# Editing a nanobody against a bacterial formyltransferase family protein

Target, a bacterial formyltransferase family protein: MNTADPSRAIGASVLFAGLSDCPLIPWLREEGARVVQTEQRISKSDVVEGRFDFLVSYRYRHIVRREVLEEFPSRAVNLHASLLPWNRGADSNFWSFVDGTPKGVTLHYMDEGLDTGDIIAQRELHFDSERETLSSSYGKLQRTLMELFKENWHAVRRGTASRRRQPSGGSYHRTVDRRRLDYLLTQGWDTPVSVLEAYGVDRRN

Starting nanobody, numbered sequentially: DVQLQASGGGSVQAGGSLRLSCVASQNIFNFYNLGWYRQVPGSQRERVALILFGEIIYAGSVEGRFTISRDNAKNSIYLQMNNLKPEDSAVYYCRAFDDDSYWGQGTQVTVSS

Modelled complex:
């Protein structure tokens, strides 16, 4: 049966753009998907020849080009560890503490922009800054993001997932922006987030 | 410039086996996705087997009968074809691809009933 109805594509074919150790990869396979994972740049030929139904992106370090996205109308989704539109781009967890923004996770459709596509689902998180480090808060974000994806995957697969336009505004940072503040990371990723918050408050005042 | 050279075709009775080989002129197979395709005159080329981001994908009509493999030391990919059927008769082409695409000149496989 060769149809466009996603509910009839049991055993969907997924191109996973991201790290090979992501627990969503075996989870998707348990849910009946054939999953091909890559960290490499993806070409149009790759997606045409591979005949993938969906693109799922998490911590993928390349831009997904327009001609690739065009092969996945409403079928390319990204997992992002921020409460979009806050903290688009790099180092979202770090900047959420420095800038004092709302914190959370977002599942969204991909478009040509960086973390700008329509929102499928979000979940806000709150942290006790006196008890968190960058690594501990990031771990909570990752676990929540995995849960959010799992809760929404079958709706995405069926084409029935919620969809709303992402609001304008928010914030955006590049990797170079964080590098200017690397001196704050005196304990690396174990640095208490309260250090980052204190710096952010001082800078704004 | 990359050149691909396919070989190993021939004539065989139904139920027989053939092994196709494809040799690249340069050490490129680590950088490209790889595949075997076939074409019957008057039809479009069809995908037979891929190595795509390290994963192997077969056309349904050949799964269980054909095996794609590679030997990076020899800059080669192979297609082992077992239990051949008359409908497998075609010109077989190897391909290396990403944004660019390089094709071998094909090798004829003929399976008689």
């Amino acid at each position: 049966m060769n149809t466009a109805d996603p509910s009839r594509a049991i055993g969907a074919s997924v191109l996973f753009a991201g790290l090979s150790d992501c627990p969503l990869i075996p989870w998707l396979r348990e849910e009946g998907a054939r999953v091909v994972q890559t960290e490499q740049r993806i070409s149009k030929s790759d997606v045409v020849e591979g005949r993938f139904d969906f693109l799922v992106s998490y911590r993928y370090r390349h831009i997904v080009r327009r001609e690739v996205l065009e092969e996945f109308p409403s079928r390319a989704v990204n997992l992002h560890a921020s409460l979009l539109p806050w903290n688009r781009g790099a180092d979202s967890n770090f900047w959420s503490f420095v800038d004092g923004t709302p914190k959370g996770v977002t599942l969204h459709y991909m478009d040509e922009g960086l973390d700008t596509g329509d929102i499928i689902a979000q979940r806000e998180l709150h942290f006790d800054s006196e008890r968190e480090t960058l690594s501990s808060s990031y771990g909570k974000l990752q676990r929540t993001l995995m849960e959010l994806f799992k809760e929404n995957w079958h709706a995405v697969r069926r084409g029935t997932a919620s969809r709303r336009r992402q609001p304008s505004g928010g914030s955006y940072h590049r990797t170079v922006d964080r590098r200017r503040l690397d001196y704050l990371l005196t304990q690396g990723w174990d640095t208490p987030v309260s250090v980052l918050e204190a710096y952010g408050v001082d800078r704004r005042n | 410039d990359v050149q691909l050279q396919a070989s190993g075709g021939g004539s065989v009775q139904a139920g027989g086996s053939l092994r196709l080989s494809c040799v690249a002129s340069q050490n490129i197979f680590n950088f490209y996705n790889l595949g075997w395709y076939r074409q019957v005159p008057g039809s479009q080329r069809e995908r037979v087997a891929l190595i795509l981001f390290g994963e192997i994908i077969y056309a349904g009509s050949v799964e269980g009968r054909f095996t794609i493999s590679r030997d990076n030391a020899k800059n080669s990919i192979y297609l082992q074809m077992n239990n051949l059927k008359p409908e497998d008769s075609a010109v077989y082409y190897c391909r290396a691809f990403d944004d660019d695409s390089y094709w071998g000149q094909g090798t004829q496989v003929t399976v008689s009933s």

Every structure and binding outcome here is computed, not measured.

## Asp98→Glu

The binder's Asp98, in CDR3, hydrogen-bonds through its backbone to target Ser43. Claim: the Asp98→Glu mutant and the starting design, our first reference, bind about equally. True or false?

Result: False; the mutant is predicted to bind worse and is set aside. Glu98 keeps the backbone bond, but binder Arg95 stops packing against target Glu49. The longer side chain may shift the loop.

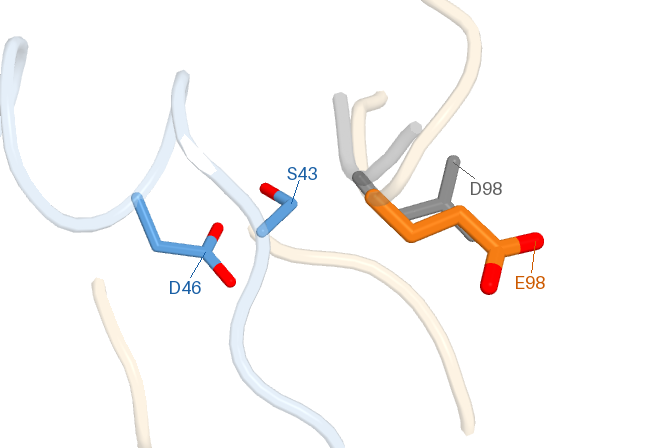
Asp98→Glu, with the old side chain gray, the new one orange, and target Ser43 and Asp46 blue. Each close-up shows one of several predicted models, with close polar atoms joined by dashes; the text counts only contacts that most of the models share.

## Leu50→Gly

In CDR2, Leu50 rests against target Glu49. Is it true that Leu50→Gly would leave binding unaffected?

Result: No, predicted binding drops sharply, and the reference stands. No reliable pose emerges; removing the side chain probably leaves a gap beside Glu49.

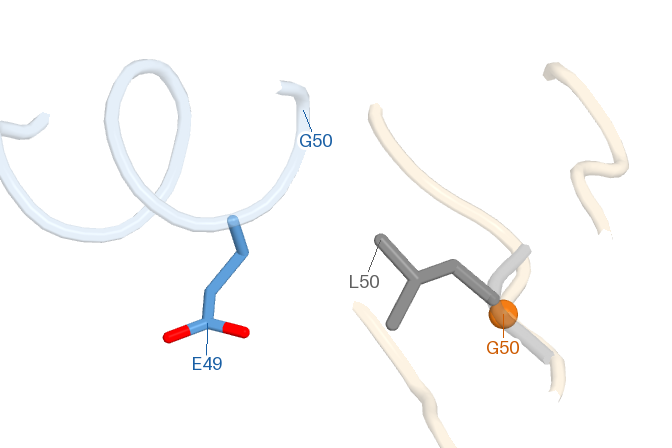
Leu50→Gly, overlaid on the reference pose near target Glu49 and Gly50.

## Phe97→Tyr

Phe97 of CDR3 lies against target Ser45 and Glu49. Could you help me understand how Phe97→Tyr affects recognition?

Result: Modelled recognition suffers badly, so the edit is dropped. The mutant cannot be placed with confidence. Perhaps this target helix has no room for an added hydroxyl.

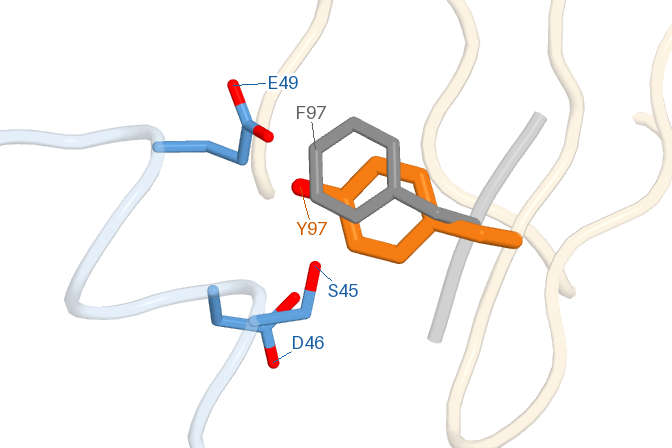
Phe97→Tyr beside target Ser45, Asp46 and Glu49.

## Phe97→Leu

Phe97→Leu replaces the same ring, against target Ser45 and Glu49, with a smaller hydrophobic group. Claim: mutant and reference bind about equally. True or false?

Result: False; the mutant is predicted to bind far better and becomes the reference. Leu97 keeps both contacts. Binder Arg47 and Glu55 gain salt bridges to target Glu49 and Arg34 respectively, and binder Arg95 hydrogen-bonds to target Ser45. Arg47 and Arg95 lose their packing against target Arg51 and Glu49, and binder Asp98 its bond to Ser43. Leucine plausibly lets the surrounding charges pair more comfortably.

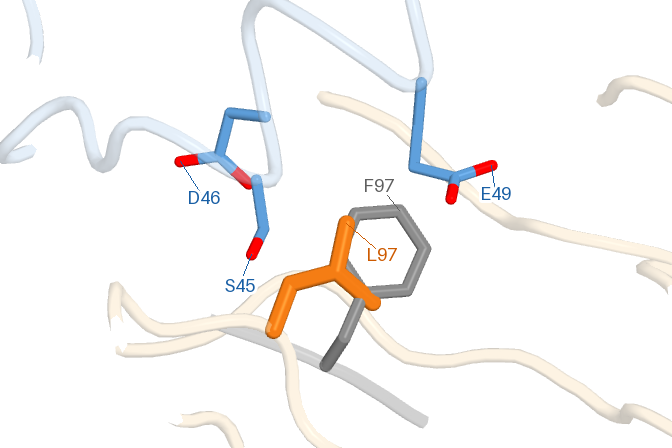
Phe97→Leu beside target Ser45, Asp46 and Glu49.

## Leu50→Trp

Leu50→Trp enlarges the CDR2 side chain that meets target Glu49. Is it true that binding would be unaffected?

Result: No, computed binding falls steeply, and Leu50 stays. There is no dependable pose. Since glycine also fares badly, the site seems to need a medium-sized residue.

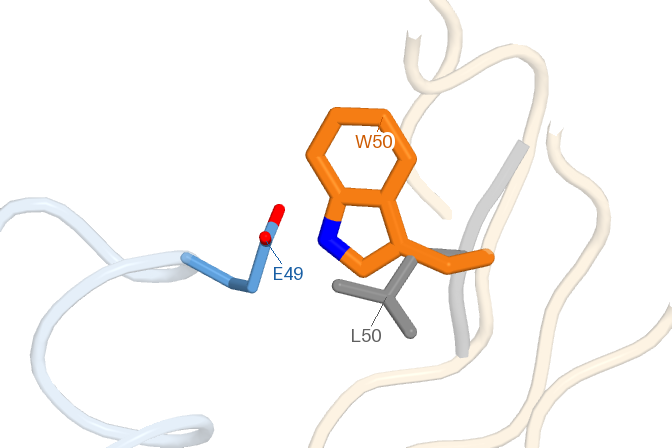
Leu50→Trp, overlaid on the reference pose near target Glu49.

## Tyr32→Leu

Tyr32, in CDR1, only grazes target Gln40. What does Tyr32→Leu do to recognition?

Result: Predicted recognition suffers greatly, and the reference holds. The mutant's placement is uncertain, and so faint a contact does not explain the loss. The ring may support the binder's own loops.

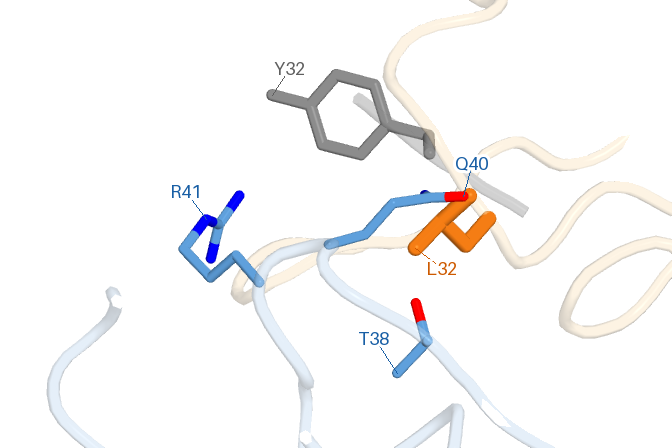
Tyr32→Leu, overlaid on the reference pose near target Thr38, Gln40 and Arg41.

## Phe31→Ile

Its CDR1 neighbor Phe31 also just brushes target Gln40. Claim: the Phe31→Ile mutant and the reference bind about equally. True or false?

Result: False; the mutant is expected to bind better and becomes the reference, carrying Ile31 and Leu97. Isoleucine touches Gln40 just as lightly, so the contacts leave the gain unexplained.

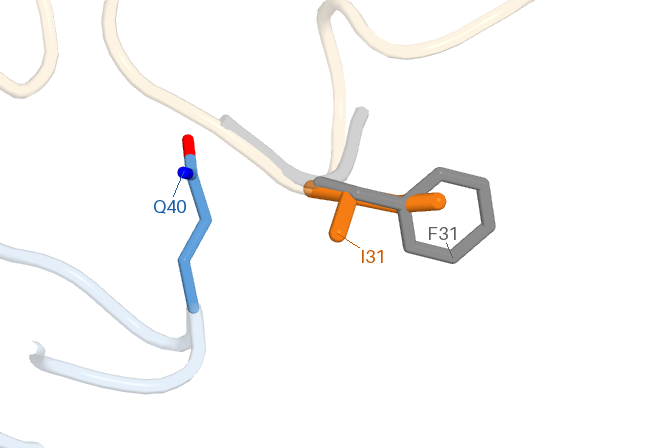
Phe31→Ile near target Gln40.

## Asp98→Lys

Binder Asp98 now makes a salt bridge with target Arg65 and a backbone hydrogen bond to target Ser45. Is it true that reversing its charge with Asp98→Lys would leave binding unaffected?

Result: No, predicted binding drops heavily, and Asp98 stays. Lys98 keeps the Ser45 bond, contacts target Arg41 and Ser43, and pairs with target Asp46. However, the Arg65 bridge disappears, as do hydrogen bonds from binder Arg95 to target Ser45 and binder Asp99 to target Lys44. Together with the glutamate result, this suggests that both short length and negative charge matter.

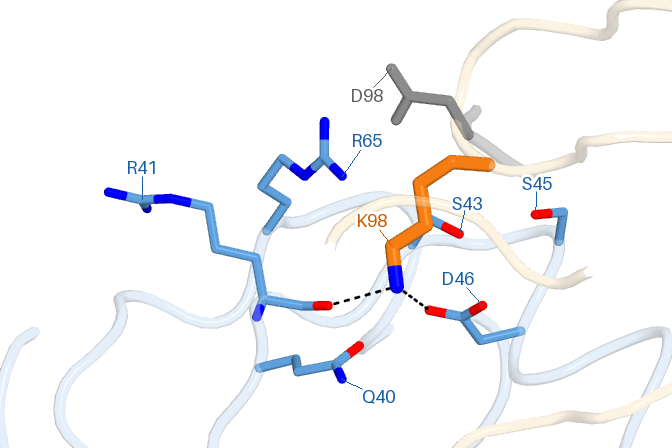
Asp98→Lys among target Arg41, Ser43, Ser45, Asp46 and Arg65.

## Ile57→Gln

Ile57, in CDR2, makes only glancing contact with target Glu49 in the reference. Can you explain the effect of Ile57→Gln on recognition?

Result: Recognition is predicted to suffer, so Ile57 is kept. Gln57 skims target Arg34, Glu49 and Gly50 without hydrogen-bonding. A flexible polar group lacking a partner is probably a poor trade for isoleucine.

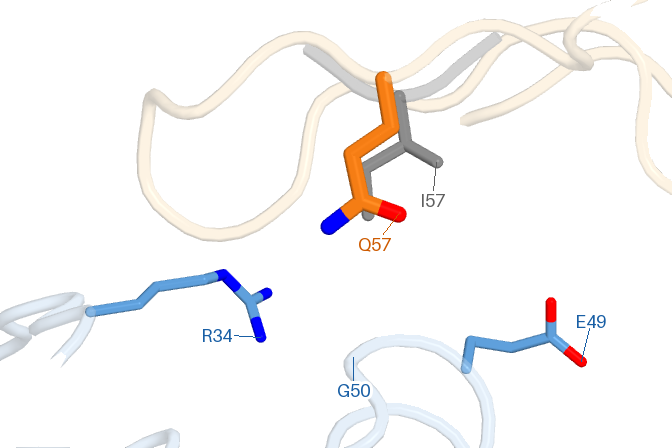
Ile57→Gln near target Arg34, Glu49 and Gly50.

## Leu97→Asn

Leu97→Asn puts a polar group of similar size where CDR3 presses against target Ser45 and Glu49. Claim: mutant and reference bind about equally. True or false?

Result: False; modelled binding is far worse, and the edit is discarded. Asn97 hydrogen-bonds to target Ser45 and Asp46, and binder Asn33 to target Gln40. Meanwhile, target Glu49 loses hydrogen bonds from binder Tyr37 and Arg47 and its salt bridge with Arg95. The new bonds apparently cannot replace that network.

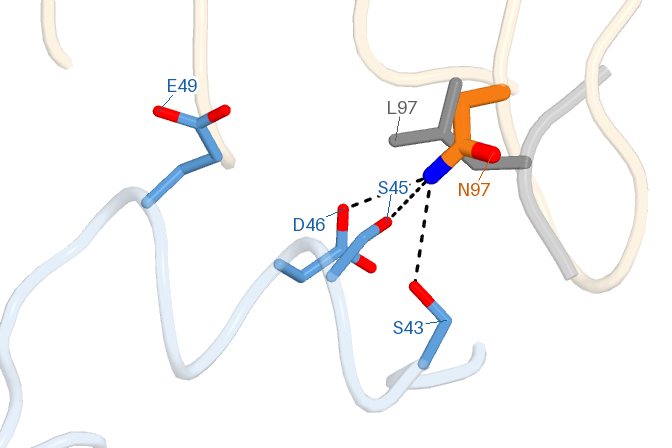
Leu97→Asn beside target Ser43, Ser45, Asp46 and Glu49.

## Leu97→Ser

Leu97→Ser offers target Ser45 and Glu49 a smaller polar neighbor in place of leucine. Is it true that binding would be unaffected?

Result: No, expected binding falls a long way, and Leu97 remains. Ser97 hydrogen-bonds to target Asp46, but binder Arg95 again loses its Glu49 bridge, while binder Asp98 and Asp99 lose bonds to target Ser45 and Lys44. Hydrophobic packing here likely holds CDR3 in position.

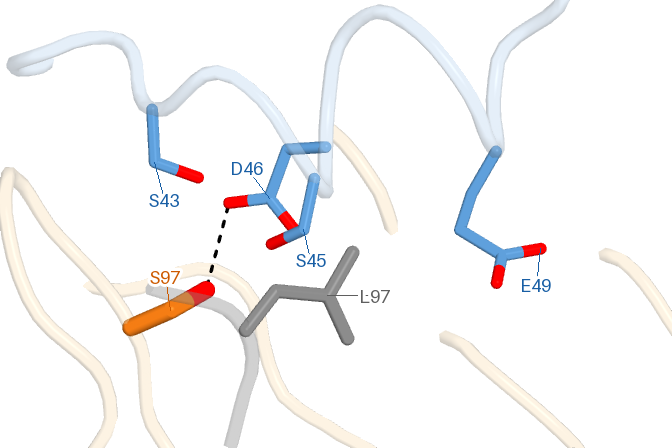
Leu97→Ser beside target Ser43, Ser45, Asp46 and Glu49.

## Asp100→Pro

Asp100, in CDR3, has no consistent contact with the target. How does Asp100→Pro affect recognition?

Result: Predicted recognition improves, and Pro100 joins Ile31 and Leu97 in the reference. Proline has no steady contact either, but binder Asp99 now nestles against target Ser43 and Lys44 and hydrogen-bonds to the Ser45 backbone. Proline's restricted backbone may stiffen the loop in a useful shape.

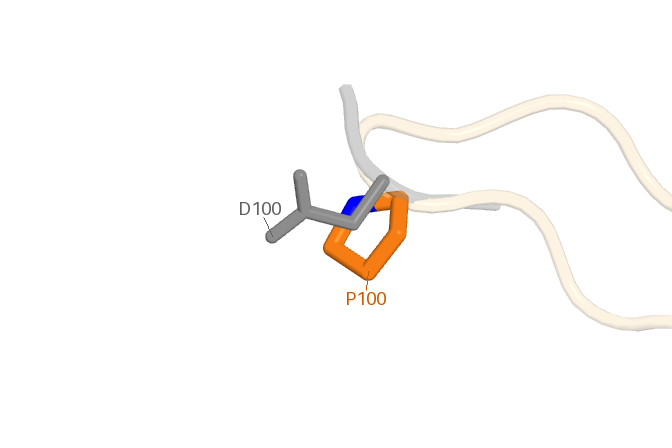
Asp100→Pro, with no target residue close enough to draw.

## Ile31→Val

Ile31→Val shortens the CDR1 side chain that grazes target Gln40. Claim: mutant and reference bind about equally. True or false?

Result: True, predicted binding is about equal, and Ile31 stays. Val31 lightly touches target Gln40 and Arg41; either branched residue seems acceptable here.

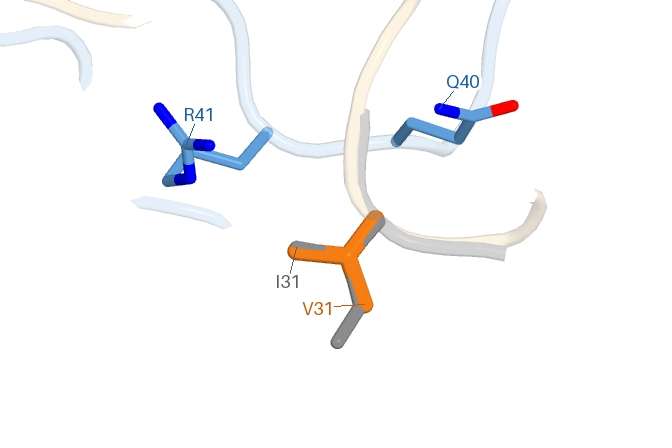
Ile31→Val near target Gln40 and Arg41.

## Leu52→Tyr

The binder's Leu52, in CDR2, sits against target Asp46 and Phe52. Is it true that Leu52→Tyr would leave binding unaffected?

Result: No, computed binding drops sharply, so the reference is unchanged. No trustworthy pose appears. Tyrosine is probably too large for the space leucine fills.

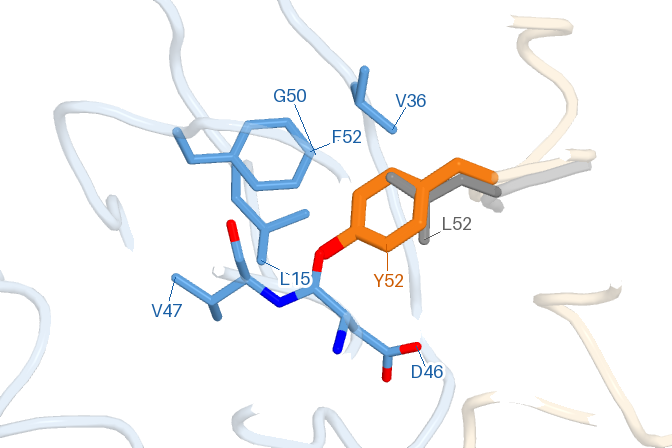
Leu52→Tyr, overlaid on the reference pose near target Leu15, Val36, Asp46 and Phe52.

## Leu97→Phe

Binder Leu97 now touches target Ser45, Asp46 and Glu49. Could you help me understand what restoring the original ring with Leu97→Phe does to recognition?

Result: Modelled recognition suffers, and leucine is retained. Phe97 meets the same residues, so the difference presumably lies in shape.

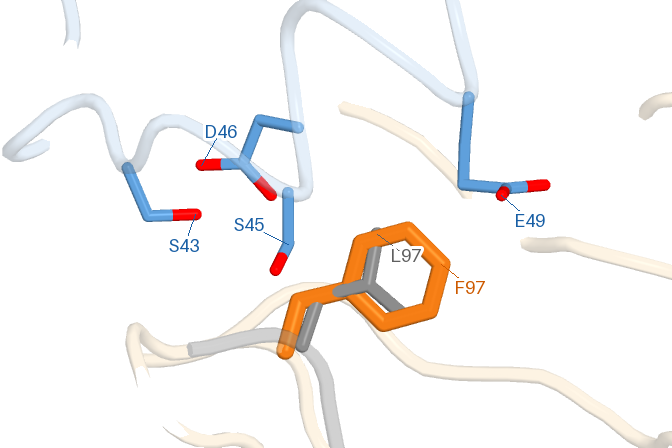
Leu97→Phe beside target Ser43, Ser45, Asp46 and Glu49.

## What does this target want from a binder?

The best design combines Phe31→Ile, Phe97→Leu and Asp100→Pro, and is predicted to bind far better than the start, with a confidently modelled interface.

Final sequence: DVQLQASGGGSVQAGGSLRLSCVASQNIFNIYNLGWYRQVPGSQRERVALILFGEIIYAGSVEGRFTISRDNAKNSIYLQMNNLKPEDSAVYYCRALDDPSYWGQGTQVTVSS

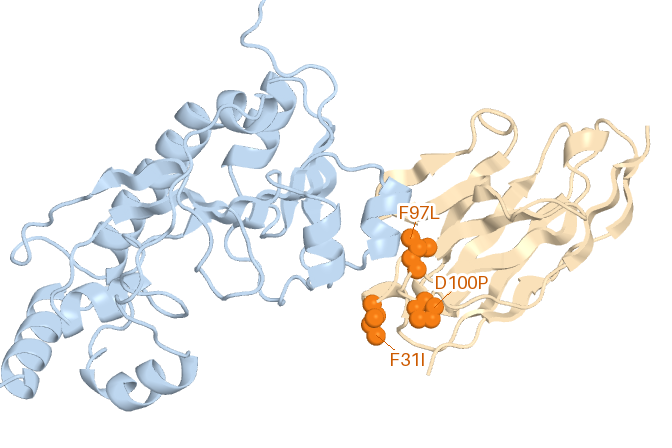
The final complex, with the target pale blue, the binder pale orange and the changed side chains as orange spheres.

The predictions favor a close fit around the target helix bearing Ser45, Asp46 and Glu49. The binder's framework Tyr37 and Arg47 join Arg95 in polar bonds to Glu49, while its Asn33 bonds to Asp46. Leucines at binder positions 50, 52 and 97 supply medium-sized hydrophobic packing.

Nearby, binder Phe53 covers a patch including target Leu15, Val36 and Ile42. Acidic binder residues meet target arginines: Glu55 pairs with Arg34, Asp98 with Arg41 and Arg65, and Asp99 with Arg65. At the binder's margins, the predictions favor isoleucine or valine at 31, tyrosine at 32, isoleucine at 57 and proline at 100.

They disfavor bulky aromatics in place of the three leucines, glycine at 50, glutamate or lysine at 98, and polar residues at 97, even when these add hydrogen bonds.